FlhD from Burkholderia mallei is a transcriptional regulator of flagellar genes. The site addressed by this antibody Fv is mostly helical, with hydrophobic side chains lying among polar and charged ones.

Target sequence: MSATSEMLAEINEVNLSYLLLAQRLLREDKAMGMFRMGISEELADVLVNLTLAQTVKLAASNQMLCRFRFDDHALLSSLADKGRSSAVSHAHSAILMAGQPVESLR

Starting design: VH: QVELVQSGAEVKKPGESLKISCKGSGYRYFPYSIGWVRQAPGKGLEWMGEIYINYGVIEYSPSFQGQVTISADKSISTAYLQWSSLKASDTAMYYCARYDVAKFSFDYWGQGTLVTVSS VL: DIALTQPASVSGSPGQSITISCTGTSSDVRDYEYISWYQQHPGKAPKLMIYEVSKRPSGVSNRFSGSKSGNTASLTISGLQAEDEADYYCSSSSEFTSIVVFGGGTKLTVL

In silico complex, binder last:
Amino acid sequence: MSATSEMLAEINEVNLSYLLLAQRLLREDKAMGMFRMGISEELADVLVNLTLAQTVKLAASNQMLCRFRFDDHALLSSLADKGRSSAVSHAHSAILMAGQPVESLR
Amino acid sequence: QVELVQSGAEVKKPGESLKISCKGSGYRYFPYSIGWVRQAPGKGLEWMGEIYINYGVIEYSPSFQGQVTISADKSISTAYLQWSSLKASDTAMYYCARYDVAKFSFDYWGQGTLVTVSS
Amino acid sequence: DIALTQPASVSGSPGQSITISCTGTSSDVRDYEYISWYQQHPGKAPKLMIYEVSKRPSGVSNRFSGSKSGNTASLTISGLQAEDEADYYCSSSSEFTSIVVFGGGTKLTVL
């Protein structure tokens, strides 16, 4: 199996695990499941009722179904700089936490 | 090479418990589940249920719900079929088979486990 | 739940074609999208012959073909050979249920 085919197979397995976890969370506590997954009630109602065959069909994609919810680029960049200085990392985090909206250090 | 290897034949008395196994190898979990299929002596095939081992998702045939337990140990890629109290009518060949969930078919079968329950 | 009915037996002579029927109780055509057929020789595990009504897995002879019409699926074996003598089972699945159903089986005798 090629490296590309292996990565696509891994994407499918993650997608199915993601969908099955979403179903379990929503069945245990719908409001908390929606919060943890970051999904609307309309989507939650669809996901919770999918059969295994339907989840497999949805999971069979060349793209990840889950989206990266942490879209604070500056905070992610500060994590990538951890090996340089914790003070620099702290400053980046403080800048992000100080603003509403997050714009610049005062 | 896909393989499904089942545990050996069993001879039991009514009321005893039993757990038989099916170890899979040579394939990735997605999109495959493991199904259990019963065949009483001289009779046809009966689907008992299935398990997606990777996440422990189980489905039972309505005919077998509450009468058997399907389970798995993901760390050794093994599915199990278990009775808490065997009956003489449980005498049968039990197959595990790999179910392709995307193609809706059993494409690889274990060798079968003969369970004999006699009074 | 859907039930599948097959004839108890069929027979044919070497070189002939035979057809085994599999009739379901449901009128919903979606219950017949995923019909599969299995061959079982005495003392052996079943073997997949046809999936998705008419598709053959790798290694299965093109003498085996499948079709459906309404609520009836058919397995056709052309050029009948002695080794085709076995039990044949149809099976139905649906993406809208988790349930798999087998037909009662058909014993094929090659005379």

All structures and binding outcomes here are computed, and none has been measured. Heavy-chain residues carry the prefix H:, light-chain residues carry L:, and target residues have no prefix. Numbering runs sequentially along each chain.

At the start, the heavy chain covers parts of two target stretches, A9 to L21 and L52 to A60, while the light chain meets T51 and K57. Each variant is compared with the working design, meaning the best one so far.

What happens with S to D at position L:98?

Result: The mutation is expected to enhance affinity and enters the working design. Serine only grazes T51, whereas aspartate rests against T51 and L52 and hydrogen-bonds to the backbone of L52 and A53. Its carboxylate probably suits the exposed NH groups at the start of this helix.

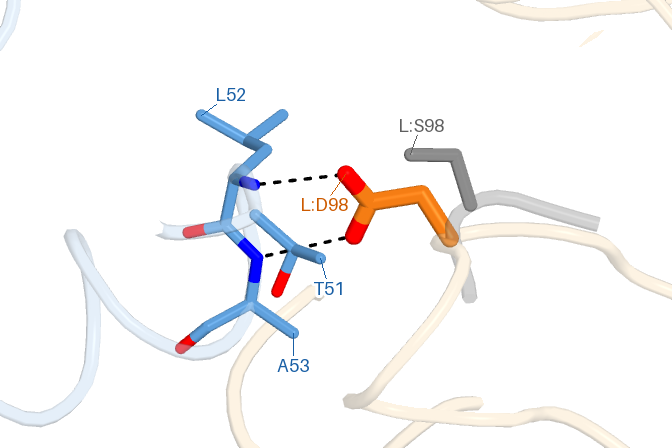
S to D at position L:98, with the old side chain gray, the new one orange, and target T51, L52 and A53 blue. These views use one predicted model apiece and draw its polar contacts as dashes; the discussion ignores those that don't recur across predictions.

How does Y to H at position H:55 fare?

Result: It scores slightly above the working design and is kept. Tyrosine lies against L20 and L21; the smaller histidine contacts S17 and L20 and hydrogen-bonds to S17. H:Y52, H:N54 and the H:F30 backbone gain hydrogen bonds to E13, although H:R28 loses its salt bridge there and H:Y52 leaves L20. This exchange may explain the modest gain.

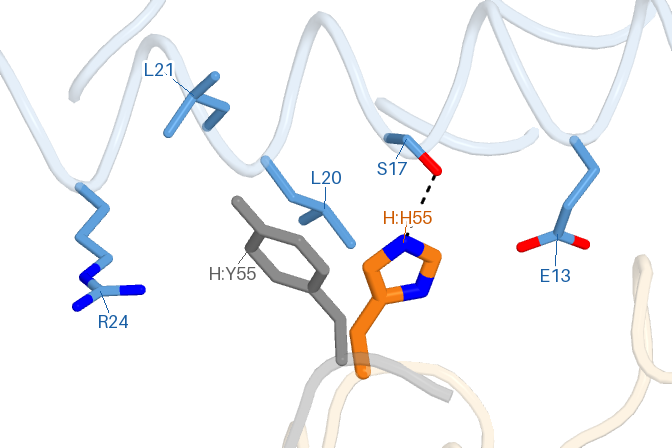
Y to H at position H:55, beside E13, S17, L20, L21 and R24.

What follows from E to S at position L:95?

Result: The change is predicted to diminish binding, so glutamate stays. The backbone hydrogen bond to T51 survives and another forms to Q54, but the salt bridge with K57 disappears. A short, neutral side chain apparently cannot replace that charge pair.

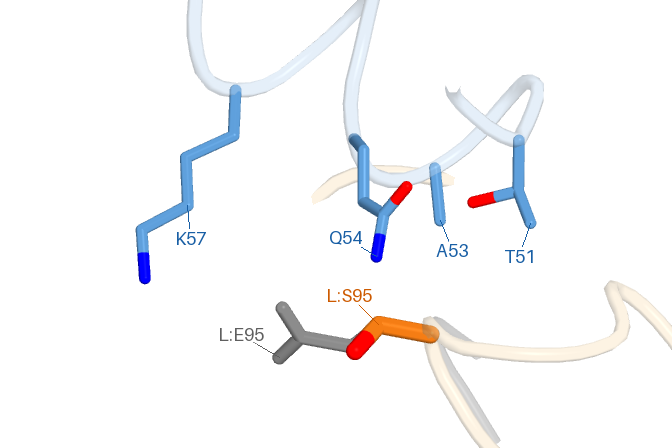
E to S at position L:95, near T51, A53, Q54 and K57.

What does V to Y at position H:101 do?

Result: Predicted affinity is about the same, and valine is retained. Both residues contact L52, A53 and V56, so the larger ring seems to fit without adding much, despite extra packing by H:F30, H:H55 and H:V57.

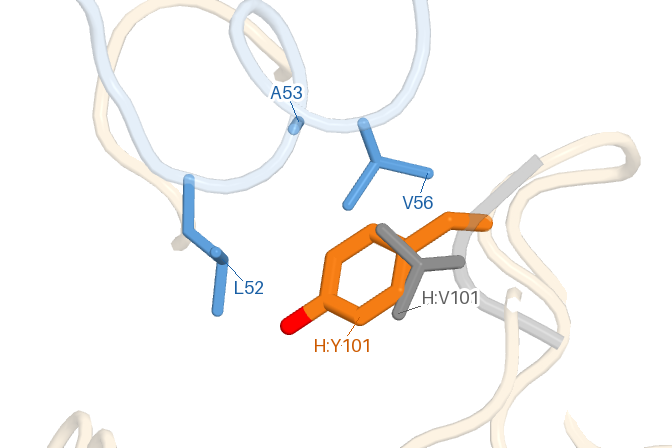
V to Y at position H:101, with L52, A53 and V56.

How does F to Y at position L:96 compare?

Result: It scores level with the working design and is not adopted. Either ring only brushes T51 and Q54, which suggests that the added hydroxyl finds no useful partner.

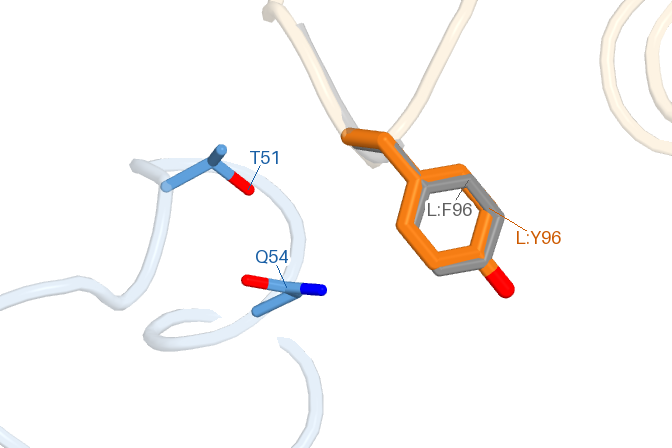
F to Y at position L:96, beside T51 and Q54.

What is the effect of F to A at position H:30?

Result: The mutation is predicted to be tolerated, without benefit, and phenylalanine stays. Alanine touches E13 and L16 but gives up the ring's contacts with N12, V56, A59 and A60, while H:Y52 and H:H55 lose hydrogen bonds. Compensation may come from H:P31 meeting V56 and H:R28 forming a salt bridge with E10.

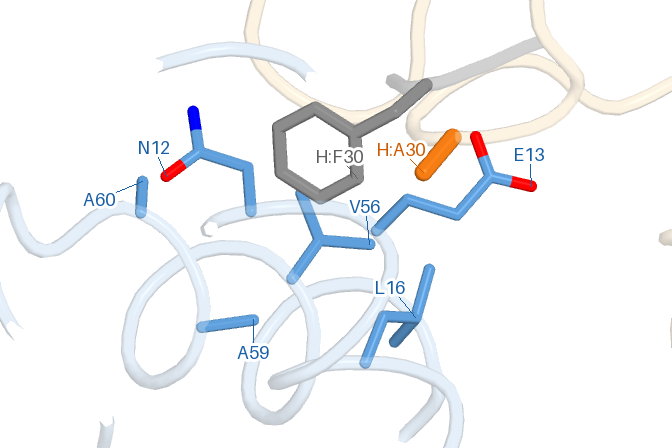
F to A at position H:30, among N12, E13, L16, V56, A59 and A60.

What about R to G at position H:28?

Result: This variant is expected to be a weaker binder and is set aside. Arginine leans on A9, while glycine makes no lasting target contact. H:F30 also loses its backbone hydrogen bond to E13, though H:Y52 and H:H55 gain contacts there. Glycine's flexibility may unsettle the CDR-H1 loop.

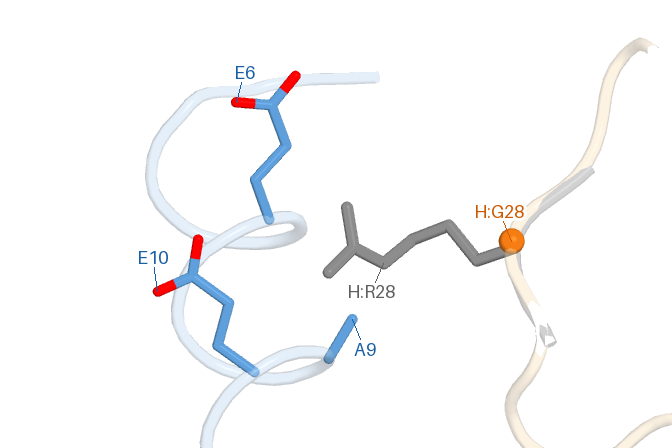
R to G at position H:28, near E6, A9 and E10.

Where does F to S at position H:30 rank?

Result: It scores about even, leaving the working design unchanged. Serine contacts just E13 in place of the ring's broad, largely hydrophobic patch, and H:Y52 and H:N54 lose their hydrogen bonds to E13. Neighbours again seem to compensate: H:P31 reaches V56, and H:R28 pairs with E10 and E13.

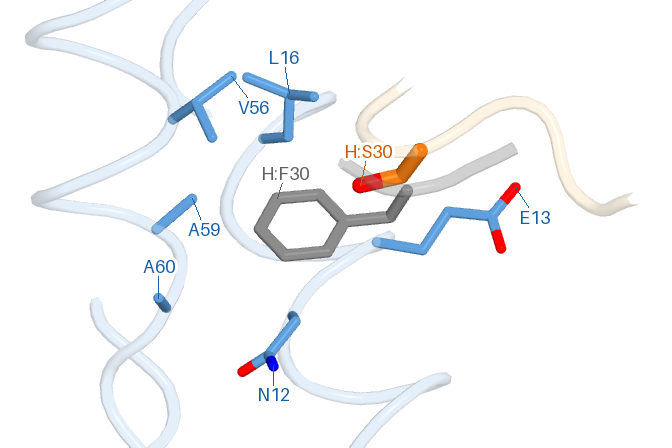
F to S at position H:30, with N12, E13, L16, V56, A59 and A60.

What comes of E to D at position L:95?

Result: The mutation is expected to reduce affinity and is dropped. Aspartate preserves the charge and the backbone hydrogen bond to T51, yet loses the K57 salt bridge, and L:D98 slips off T51. Together with the serine variant, this suggests that reaching K57 takes length as well as charge.

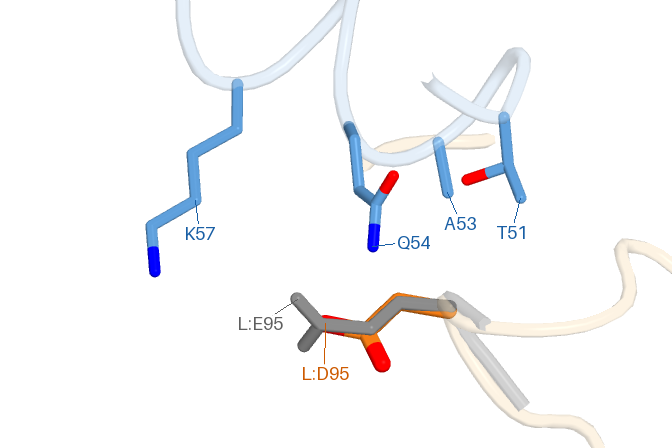
E to D at position L:95, beside T51, A53, Q54 and K57.

How do Y to S at position H:29, V to L at position H:101 and A to L at position H:102 perform together?

Result: The combination is predicted to boost binding, and all three are carried forward. Where alanine skims V56, H:L102 settles against V56, K57 and A60. H:L101 keeps L52 and V56 but releases A53, and either residue at H:29 hardly meets E13. Elsewhere, H:V57 gains L52 and H:H55 gains E13 and L16. Fuller hydrophobic coverage by CDR-H3 is a plausible cause, but no single mutation can be credited.

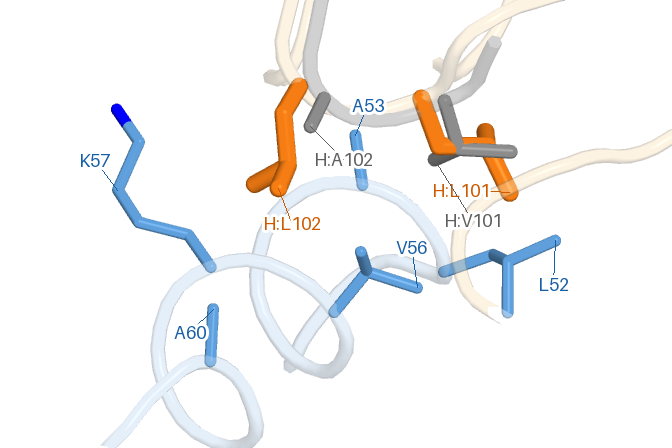
V to L at position H:101 and A to L at position H:102, with L52, A53, V56, K57 and A60.

What happens when R to E at position H:28 accompanies F to S at position L:96 and D to E at position L:98?

Result: The set is predicted to be damaging, and none of it is kept. L:E98 still touches T51 but loses the L52 packing and the hydrogen bonds to the L52 and A53 backbone. H:E28 retains M1 while losing E6 and A9, and L:96 remains peripheral. Glutamate may be too long for the helix end, or unwelcome near acidic E6; this variant cannot separate those effects.

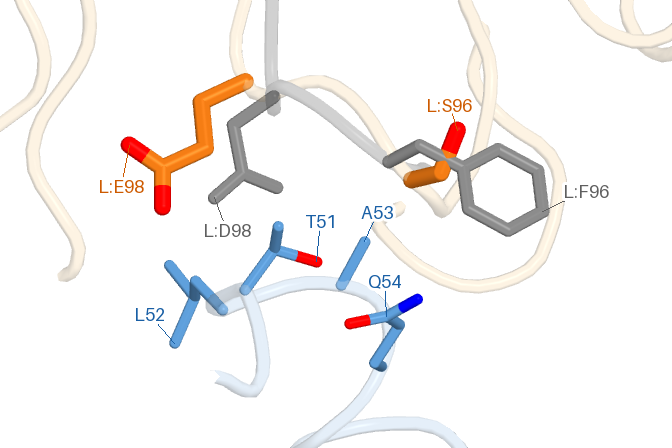
D to E at position L:98 and F to S at position L:96, near T51, L52, A53 and Q54.

How does F to L at position H:104 turn out?

Result: It is expected to enhance affinity slightly and joins the working design. Phenylalanine sits against A53, which leucine scarcely reaches. The contacts do not explain the gain.

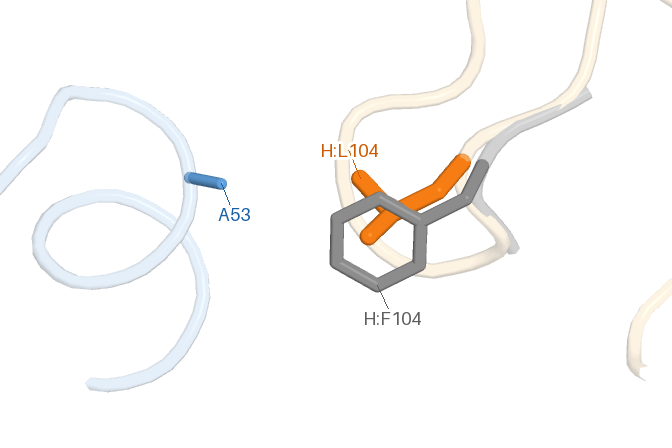
F to L at position H:104, beside A53.

What is the joint effect of F to P at position H:30, Y to L at position H:52 and H to Y at position H:55?

Result: Predicted binding hardly changes, and the variant is not adopted. Proline contacts E13 and L16, giving up the rest of phenylalanine's patch. H:L52 loses tyrosine's hydrogen bond to E13, and H:Y55 keeps histidine's packing without its bonds to E13 and S17. H:R28 gains a salt bridge with E13. An even total like this can conceal opposing effects.

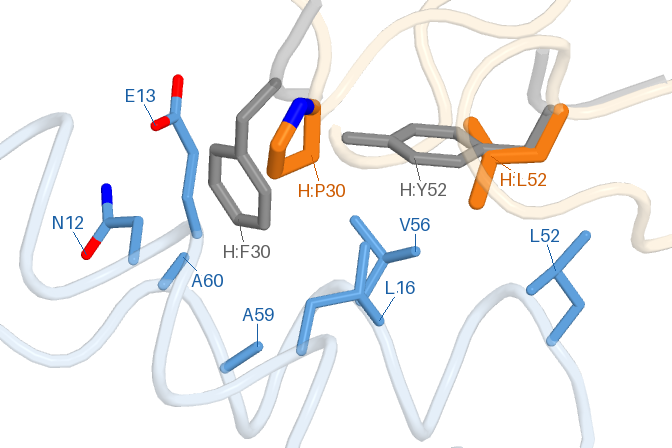
F to P at position H:30 and Y to L at position H:52, among N12, E13, L16, L52, V56, A59 and A60.

What does Y to L at position H:52 do alone?

Result: This variant is expected to be a stronger binder and becomes the working design. Tyrosine hydrogen-bonds to E13 and rests on L16, whereas leucine only brushes target L16, L20 and L52. H:H55 also loses its hydrogen bond to S17. These losses do not account for the improvement, though a smaller nonpolar residue might sit more easily beside the target's leucines. The companion mutations in the preceding variant may have masked the benefit.

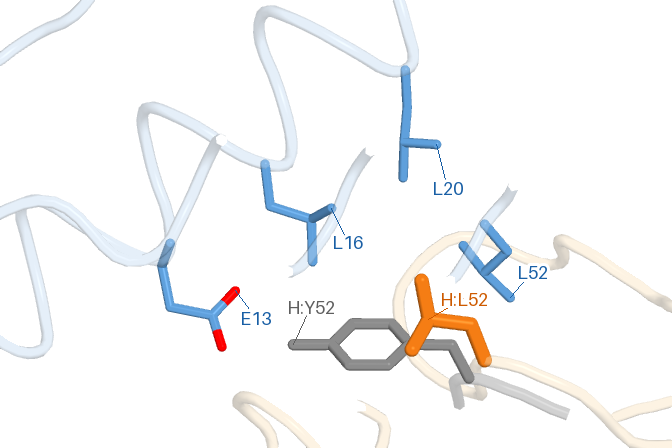
Y to L at position H:52, with target E13, L16, L20 and L52.

How does H to I at position H:55 fare?

Result: It scores below the working design, so histidine remains. Isoleucine keeps L20 but trades S17 for L16, while H:R28 gains a salt bridge with E13 and H:L52 moves against target L52. A purely hydrocarbon side chain may be a poorer match for polar S17.

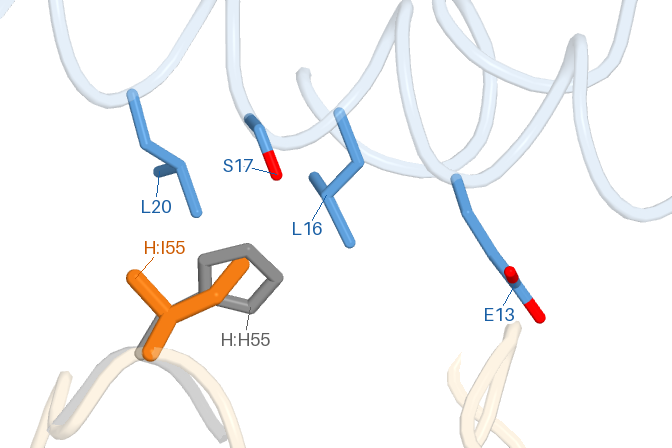
H to I at position H:55, near E13, L16, S17 and L20.

What follows from H to V at position H:55?

Result: Valine is predicted to diminish binding and is not kept. It contacts only L20, and the same gains at H:R28 and H:L52 appear insufficient. Both branched replacements lose S17, suggesting that histidine's flat, polar ring better spans S17 and L20, even without a hydrogen bond to the serine.

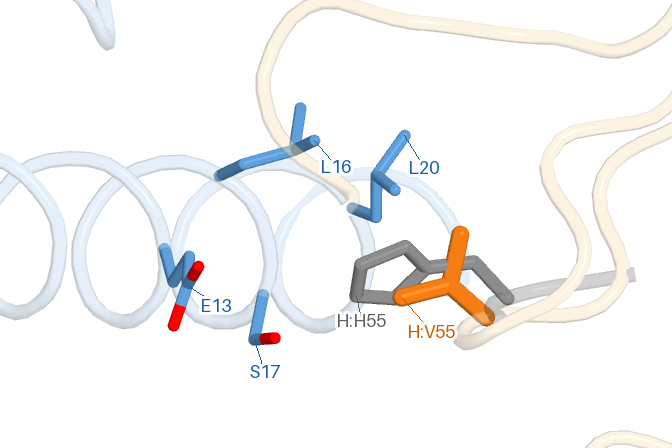
H to V at position H:55, beside E13, L16, S17 and L20.

What is the effect of T to R at position L:97?

Result: The change is predicted to be neutral, and threonine stays. Neither side chain does more than graze T51. Added packing by H:L52 and a hydrogen bond from H:R28 to the S5 backbone may offset the lost bond between L:D98 and A53.

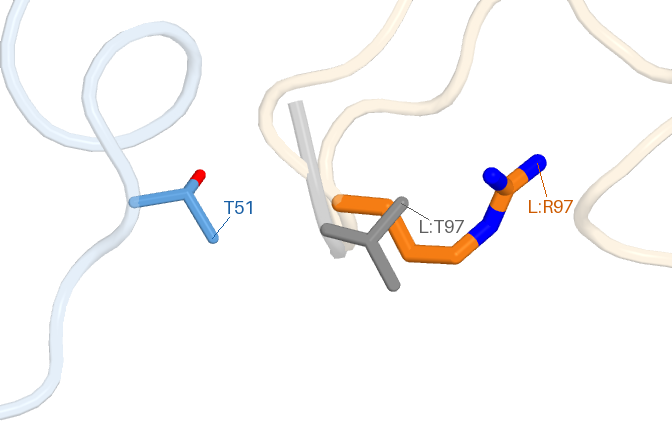
T to R at position L:97, near T51.

Where does R to L at position H:28 rank?

Result: It scores about the same and is not carried forward. Arginine's contacts with M1 and A9 vanish, and leucine finds no stable partner, although H:H55 regains its S17 hydrogen bond and H:L52 and H:E59 meet target L52. Since leucine and glycine both lack target contacts, glycine's penalty may owe more to loop flexibility than to lost packing.

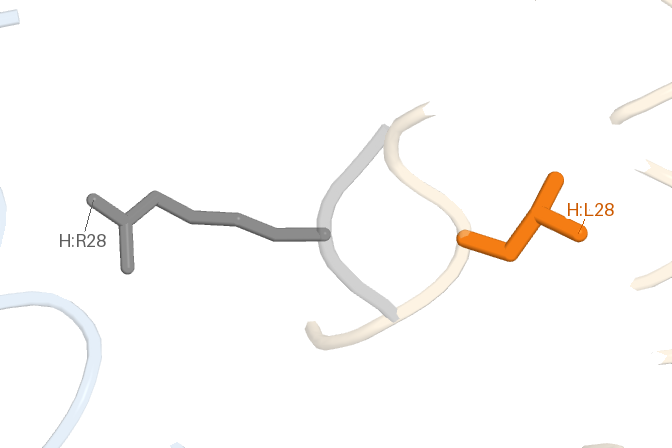
R to L at position H:28, with the old binder laid onto the new pose and no target residue near enough to draw.

The best design overall scores far above the start, and its interface is predicted with confidence. It carries H:S29, H:L52, H:H55, H:L101, H:L102, H:L104 and L:D98.

Final design: VH: QVELVQSGAEVKKPGESLKISCKGSGYRSFPYSIGWVRQAPGKGLEWMGEILINHGVIEYSPSFQGQVTISADKSISTAYLQWSSLKASDTAMYYCARYDLLKLSFDYWGQGTLVTVSS VL: DIALTQPASVSGSPGQSITISCTGTSSDVRDYEYISWYQQHPGKAPKLMIYEVSKRPSGVSNRFSGSKSGNTASLTISGLQAEDEADYYCSSSSEFTDIVVFGGGTKLTVL

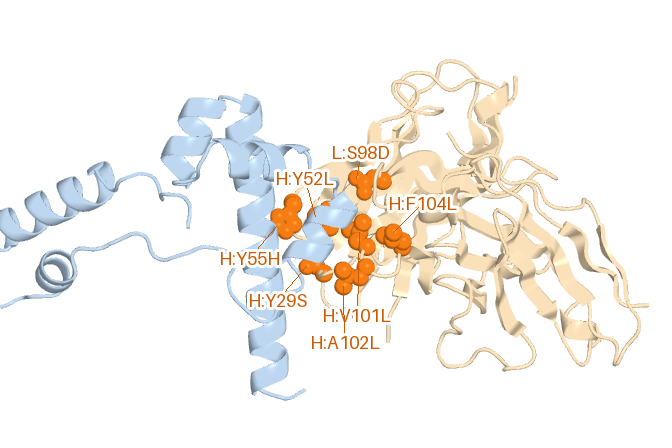
The whole final complex, with the target pale blue, the binder pale orange and side chains that differ from the start as orange spheres.

Against this target, the predictions favor two acidic residues of particular lengths in CDR-L3: glutamate at L:95 to reach K57, and aspartate at L:98 to meet the backbone of L52 and A53. Beside them, they favor hydrophobic coverage of L52, V56 and A60, supplied by leucines at H:101 and H:102, whose benefit is seen only together with H:S29. In CDR-H2, histidine at H:55 spans S17 and L20, while H:V57 bridges target L20 and L52. Leucine is preferred to the original aromatic residue at H:52 and, slightly, at H:104, despite making little contact.

Other positions are more permissive. H:F30 has a broad footprint, yet alanine or serine scores similarly, and L:Y96, L:R97 and H:L28 make little difference. The predictions argue against shortening L:95, placing isoleucine or valine at H:55, or putting glycine at H:28. They also disfavor the combination of H:E28, L:S96 and L:E98, in which the hydrogen bonds to the start of the target helix are lost.